# A nanobody against a bacterial NIPSNAP domain-containing protein

The target is a bacterial NIPSNAP domain-containing protein, or possibly one domain of it. Its site is a largely helical surface with adjoining loops.

Target sequence: MRDMSPLRERYLGDSLPIRLGGLAANLRRIRSFAVHESGGEAVVSLIEECKYFIEWTASEAPIDTAAQLVDLQVQLARWQHNWARIWSDPIGRQRLAEHSLAWSDRVLGLSGLLPSQDLQGNRPQTT

Starting nanobody: EVQLVESGGGVVQPGGSLRLSCVASRIPLAILDMAWYRQTPGNQRDWLATIDYFGNTNYADSVKGRFTVSRDNAKNTVYLQMNSLRPEDTALYYCRDETFGYWGQGTLVTVSS

Co-folded model of the target and the binder:
């Protein structure tokens, strides 16, 4: 049994917008590692962290946000359940990366950290 | 949109020191991995240092021991302490958000004999 108490304490010490921003940041880190075949262990760890962040936060979120966090939880669970098949397939890794990026943008929008609803307003890295 | 603004650049003699600052807005620094880069007119941006959101640091060999990256999440600011500066360190210095991919505008450092 892993002791997640230190991570939980750190995460819950932040406001709801900052917690959602941190979840969005982890989803971007998943995308970043998933474009490299060697990134699999990092992706597995980040998926697990994201699942915990959602478990700890969803009940405090407004209902519409919580519903989307539940949808994300299902996606994360599907990735974990099918991990070996997804990671062994270059198309599977690419789709995971693309979906994680899309979820990152959506969660960042839900966080309210950015003042406009311009999802294209994020300026992704060009390199 | 995330905005990064560097400051602290200037003219310094060889052997001198400068501290660069990078202030993030609209997103809390606490969730970001941050890096410093520099660029000379021969035109490749060179990675210098990274500090992840946990505070773990890594440095390019060219600056290891001379440059120190740090973060102050309460001020939403990342710093680059540059010591023992050399003329070769003359460049435009950028901070970058390694998580979402945003760049600052740059601050010029000139190490002049």

Residues are numbered sequentially along each chain, without an antibody numbering scheme. All structures and binding effects here are computed rather than measured, and may be mistaken.

At the start, the binder's CDR1 and CDR3 loops lie against the target's helix from Ile18 to Arg29, and CDR2 reaches that same arginine. Each step swaps binder residues in the running best and is compared with it.

## CDR3 and the flank of CDR2

Step 1, F100L, brings a large loss in predicted affinity. The binder's Phe100 packs against the target's Ala24, Ala25, Arg28 and Leu108. Leucine keeps only Leu108, and the pose shifts, suggesting that it takes a broad ring to span this patch.

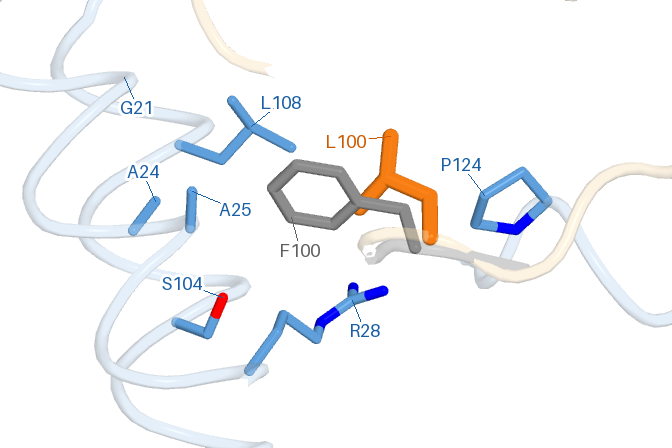
F100L near the target's Ala25, Arg28 and Leu108, with the old side chain gray, the new one orange and target residues blue. These views use one predicted model apiece and draw its polar contacts as dashes; some don't hold up in repeat predictions, and the text doesn't count them.

Step 2, N58T, leaves computed binding about the same. Neither side chain makes steady contact with the target from this CDR2 position. The starting design remains the running best.

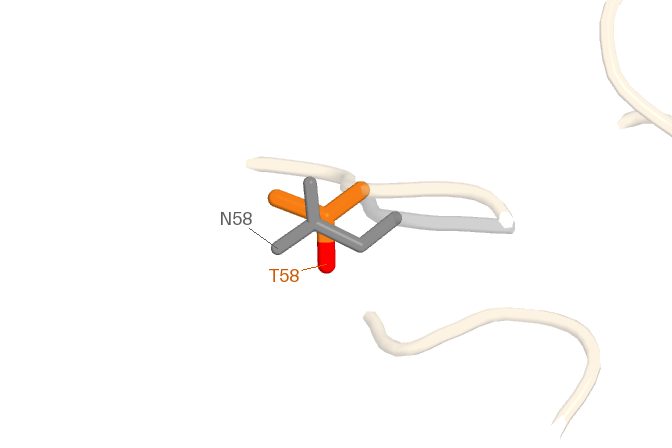
N58T, with no target residue close enough to be drawn.

Step 3 combines E98K, T99V and G101D, which the model says probably enhance recognition of the target. Valine replaces a hydroxyl with a methyl, keeping the target's Ala25 and adding packing on its Arg28. Position 98 stays out of steady contact, while 101 goes from grazing the target's Pro124 to grazing its Arg31. The credit cannot be divided, and all three swaps are carried forward.

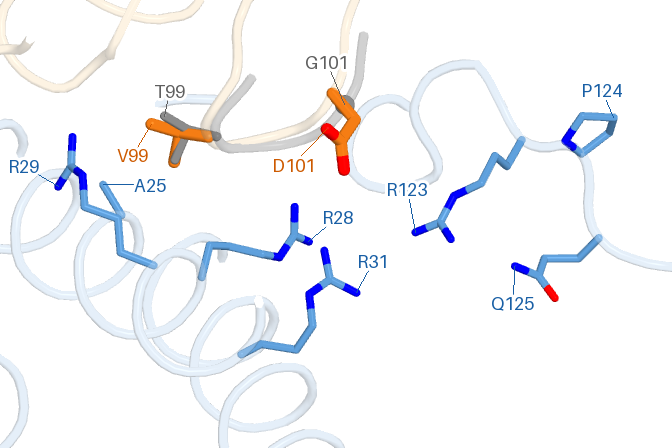
T99V and G101D near the target's Ala25, Arg28, Arg31 and Pro124.

## CDR1 along the helix

With step 4's P28L, D33Y and V99M, the binder is expected to bind far more loosely. Leucine loses the binder proline's contact with the target's Leu113, and tyrosine trades a salt bridge to the target's Arg29 for packing on its Arg28 and Arg29. Methionine touches more than valine did, but in a different pose. No single swap can be blamed.

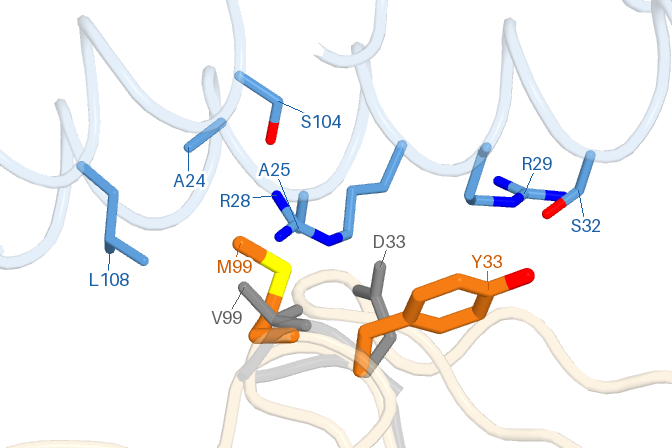
V99M and D33Y near the target's Ala25, Arg28 and Arg29, with the old binder laid onto the new pose.

The outcome of step 5, A30I, is an improvement in modelled engagement. Alanine has no steady partner, whereas isoleucine just reaches the target's Asp14 and Ile18. It may add a little nonpolar cover at the rim, though such light contact is a thin explanation. The swap joins the running best.

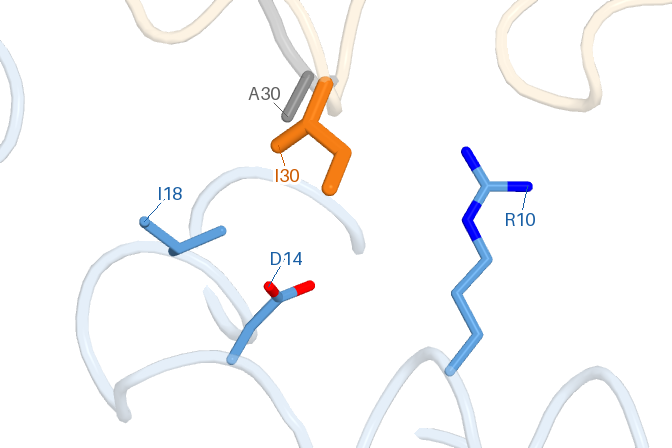
A30I near the target's Arg10, Asp14 and Ile18.

In step 6, R26Y, predicted binding suffers. The binder's arginine skims the target's Leu113 and Leu114, while tyrosine packs on its Pro115. Elsewhere, the binder's Pro28 and Phe100 gain contacts and its Phe54 loses the target's Leu7. These changes do not clearly explain the loss.

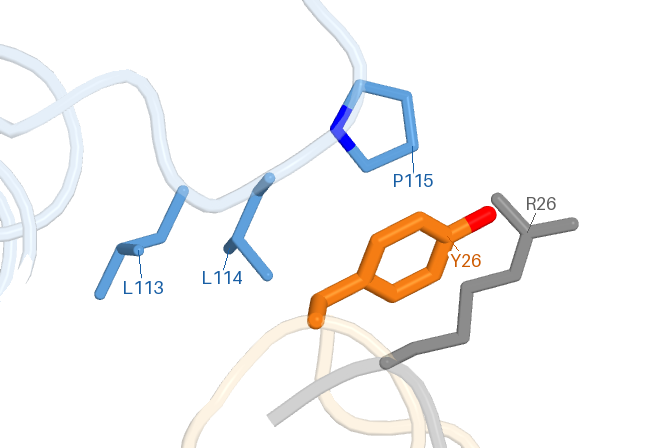
R26Y beside the target's Leu113, Leu114 and Pro115.

Step 7, I31M, lowers predicted affinity. The binder's Ile31 rests on the target's Gly21 and Gly22, where the absence of side chains exposes the helix backbone. Methionine keeps Gly21 and a backbone hydrogen bond to the target's Arg29, but exchanges Gly22 for Leu113. The compact, branched isoleucine probably fits this shallow spot better.

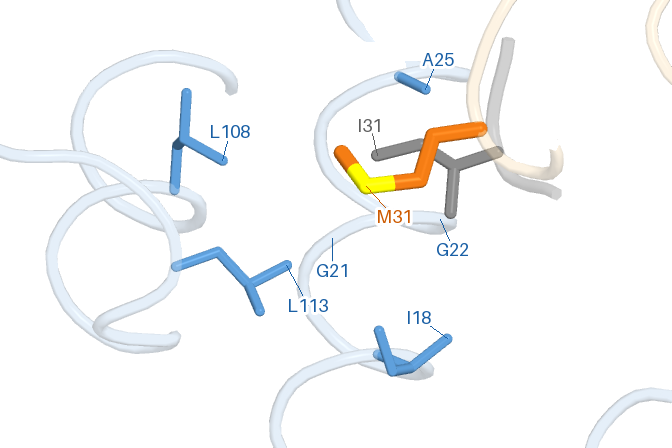
I31M near the target's Gly21, Gly22 and Leu113.

## CDR2 between the target's Arg10 and Glu49

For step 8, Y53D, the computed change in binding is a steep decrease. The binder's Tyr53 packs on the target's Arg29 and hydrogen-bonds with its Asn26 and Glu49, with a backbone bond to its Arg10. With aspartate, no reliable pose emerges. It lacks the ring's reach and would probably put negative charge near that glutamate.

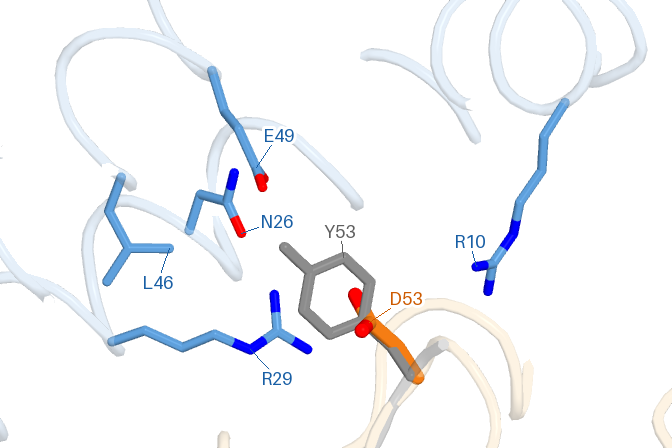
Y53D among the target's Asn26, Arg29 and Glu49, with the variant laid onto the earlier design's pose.

Step 9, F54L, probably enhances recognition, according to the model. Phenylalanine packs on the target's Leu7 and Arg10, while leucine only brushes Arg10. However, the binder's Tyr53 now also packs against the target's Glu49, so a smaller neighbour may let it settle. Leu54 is carried forward.

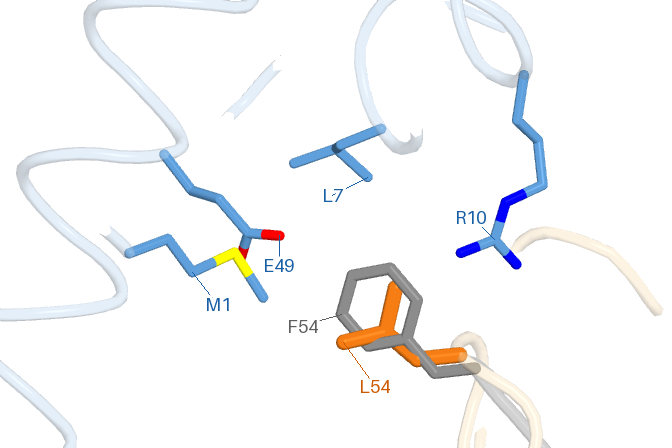
F54L near the target's Leu7, Arg10 and Glu49.

## CDR1 and the end of CDR3

With R26K, L54F and Y102T together in step 10, the binder is predicted to bind more loosely. Lysine skims the same target leucines as arginine. Phenylalanine again packs on the target's Arg10, and the binder's Tyr53 loses its packing on Glu49. Threonine gives up the contact that the binder's Tyr102 now makes with the target's Asp118. Any of the swaps could contribute.

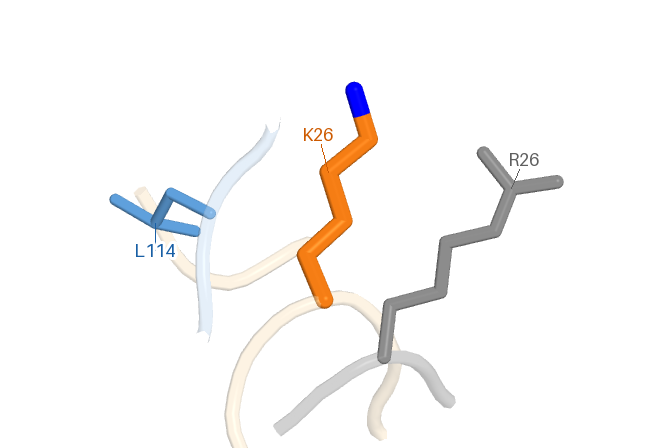
R26K beside the target's Leu114.

The outcome of step 11, I31Q, is a large loss in modelled engagement. Glutamine hydrogen-bonds to the target's backbone at Ile18 and Gly22 but stops packing on its Gly21. The binder's Pro28 also loses the target's Leu113, and its Tyr53 loses Glu49. The new bonds apparently cannot pay for burying a polar group and unsettling other contacts.

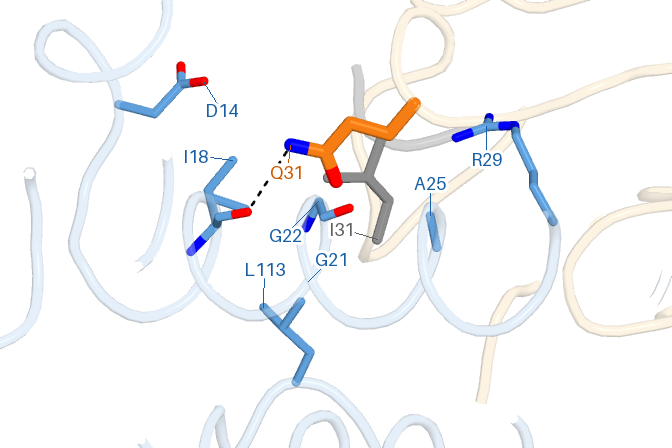
I31Q near the target's Ile18, Gly21 and Gly22.

In step 12, Y102K, predicted binding suffers. Lysine could in principle pair with the target's Asp118, but it finds no steady partner where tyrosine packed. The binder's Tyr53 and Phe100 also lose some packing. An opposite charge nearby does not guarantee a salt bridge.

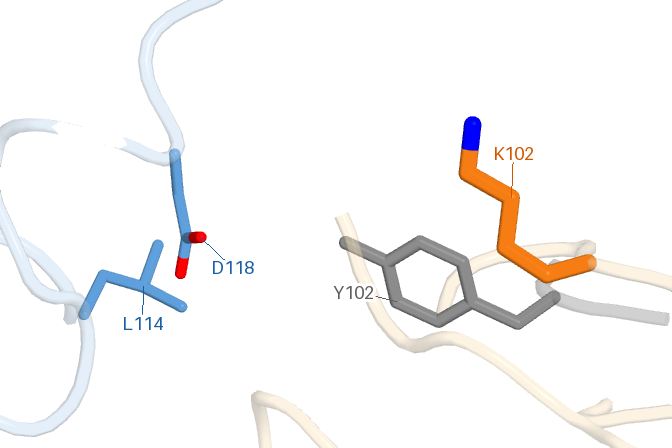
Y102K near the target's Leu114 and Asp118.

Step 13, Y102W, also costs predicted affinity. The larger ring leaves the target's Asp118 for its Leu114 and Gly121. Being aromatic thus seems insufficient, and tyrosine's size or hydroxyl may matter.

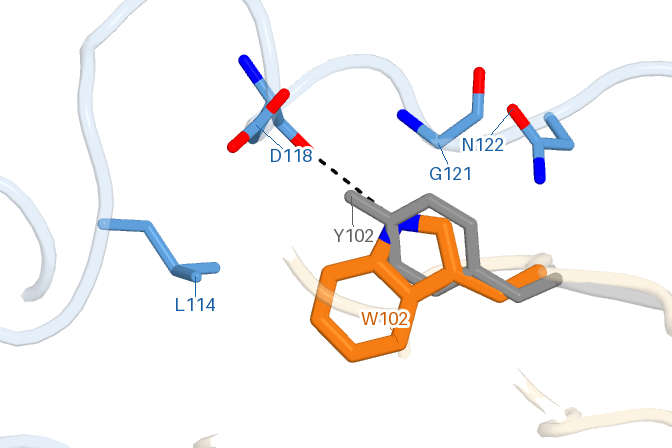
Y102W among the target's Leu114, Asp118 and Gly121.

For step 14's I31V, Y53V and Y102F, computed binding falls sharply. The binder's Val31 sits on the target's Gly22 and Ala25 instead of the glycine pair. Its Val53 loses the target's Glu49 and scarcely reaches Arg29, and its Phe102 moves from the target's Asp118 to Leu114. The pose shifts. Losing Tyr53 is a plausible cause, but it is not isolated here.

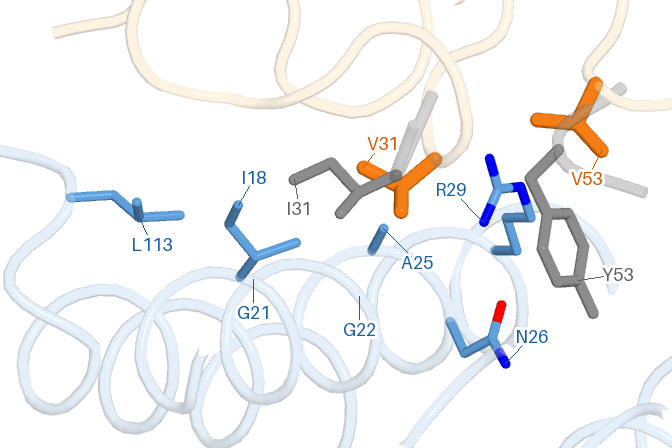
I31V and Y53V near the target's Gly21, Gly22, Ala25 and Arg29.

## CDR2 and CDR1 on the helical face

Step 15, L54V, probably leaves recognition intact, by the model's account. Valine brushes the target's Arg10 just as leucine does, consistent with a position that needs only a modest aliphatic side chain. The running best keeps leucine.

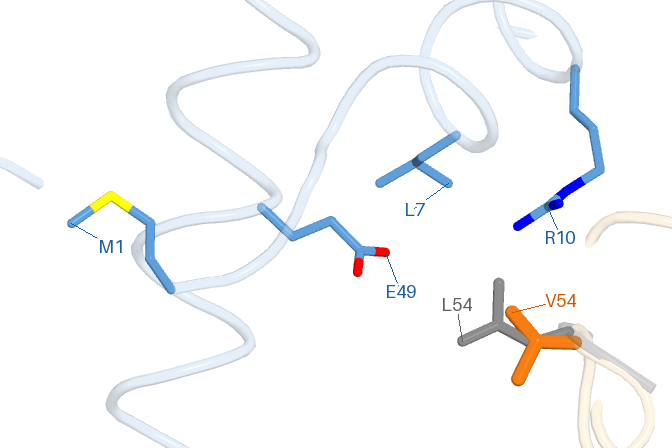
L54V near the target's Leu7, Arg10 and Glu49.

With step 16's I31P, D33R and L54Q, the binder is expected to bind far more loosely. No dependable pose is found, so the new contacts are unknown. Arginine in place of the binder's Asp33 would face the target's Arg29 with a like charge, and proline could distort CDR1 over the glycines. Glutamine replaces only a light contact. The effects cannot be separated.

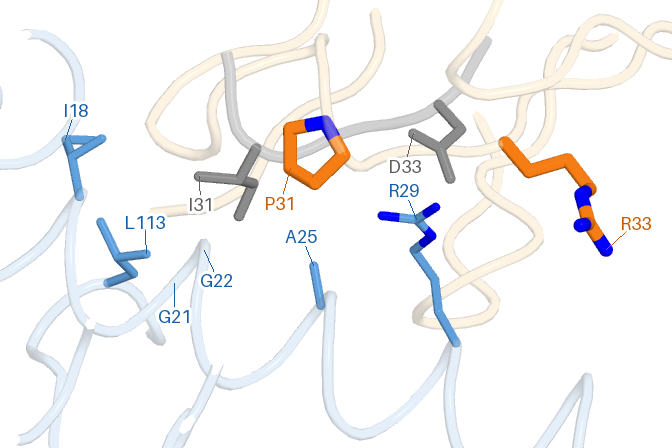
I31P and D33R near the target's Gly21, Gly22 and Arg29.

The outcome of step 17, M34I with Y53H and L54Y, is a loss in modelled engagement. Position 34 has no steady contact either way. Histidine packs on and hydrogen-bonds to the target's Arg29 but loses its Glu49, which the binder's new Tyr54 only grazes. That missing link may explain the loss, though the swaps are confounded.

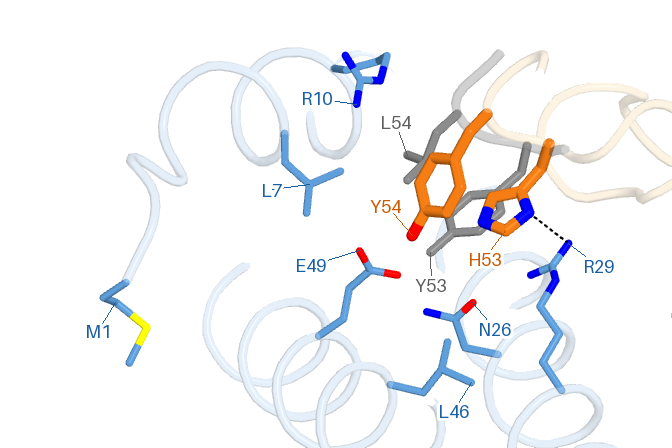
Y53H and L54Y near the target's Arg10, Arg29 and Glu49.

In step 18, P28I, predicted binding suffers badly. The binder's Pro28 bridges the target's Ile18 and Leu113, while isoleucine keeps only Ile18. The binder's Tyr53 also stops packing on the target's Glu49. Proline's rigid ring probably shapes CDR1 as well as filling this spot.

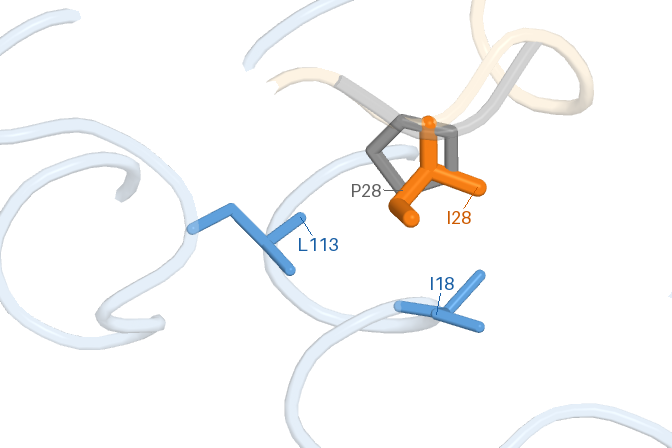
P28I beside the target's Ile18 and Leu113.

## What this target wants

The best design overall comes from step 9 and carries A30I, F54L, E98K, T99V and G101D. It is predicted to bind far better than the start, with a confidently modelled interface.

Final nanobody: EVQLVESGGGVVQPGGSLRLSCVASRIPLIILDMAWYRQTPGNQRDWLATIDYLGNTNYADSVKGRFTVSRDNAKNTVYLQMNSLRPEDTALYYCRDKVFDYWGQGTLVTVSS

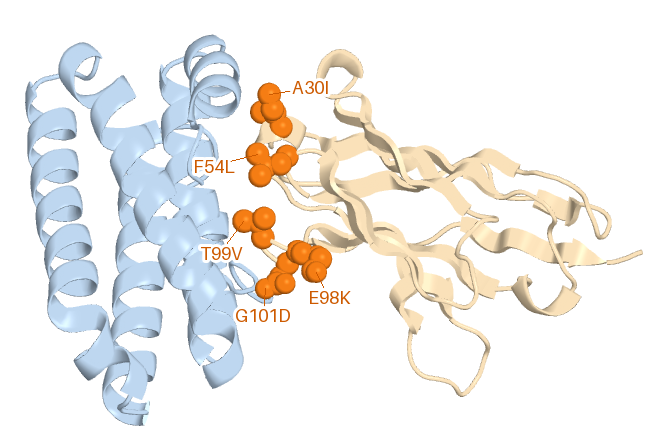
The whole final complex, with the target pale blue, the binder pale orange and side chains that differ from the start as orange spheres.

The predictions favor a close nonpolar fit along the target's helix. The binder's Ile31 covers the target's Gly21 and Gly22, its Pro28 bridges Ile18 and Leu113, and its Phe100 spans Ala25, Arg28 and Leu108. The binder's Val99 and Ile27 add packing, though neither is tested alone.

On the polar side, they favor the binder's Tyr53 between the target's Arg29 and Glu49, and its Tyr102 against Asp118. The binder's Asp33 forms a salt bridge with the target's Arg29 and looks worth keeping, although it is only ever changed alongside other residues. At the binder's rim, isoleucine is preferred to alanine at 30, arginine to tyrosine at 26, and leucine or valine to phenylalanine at 54.

The predictions argue against shrinking the binder's rings at 53 and 100, replacing its Pro28 or Tyr102, and putting a long or polar side chain at 31. New contacts are a poor guide when they displace these established ones.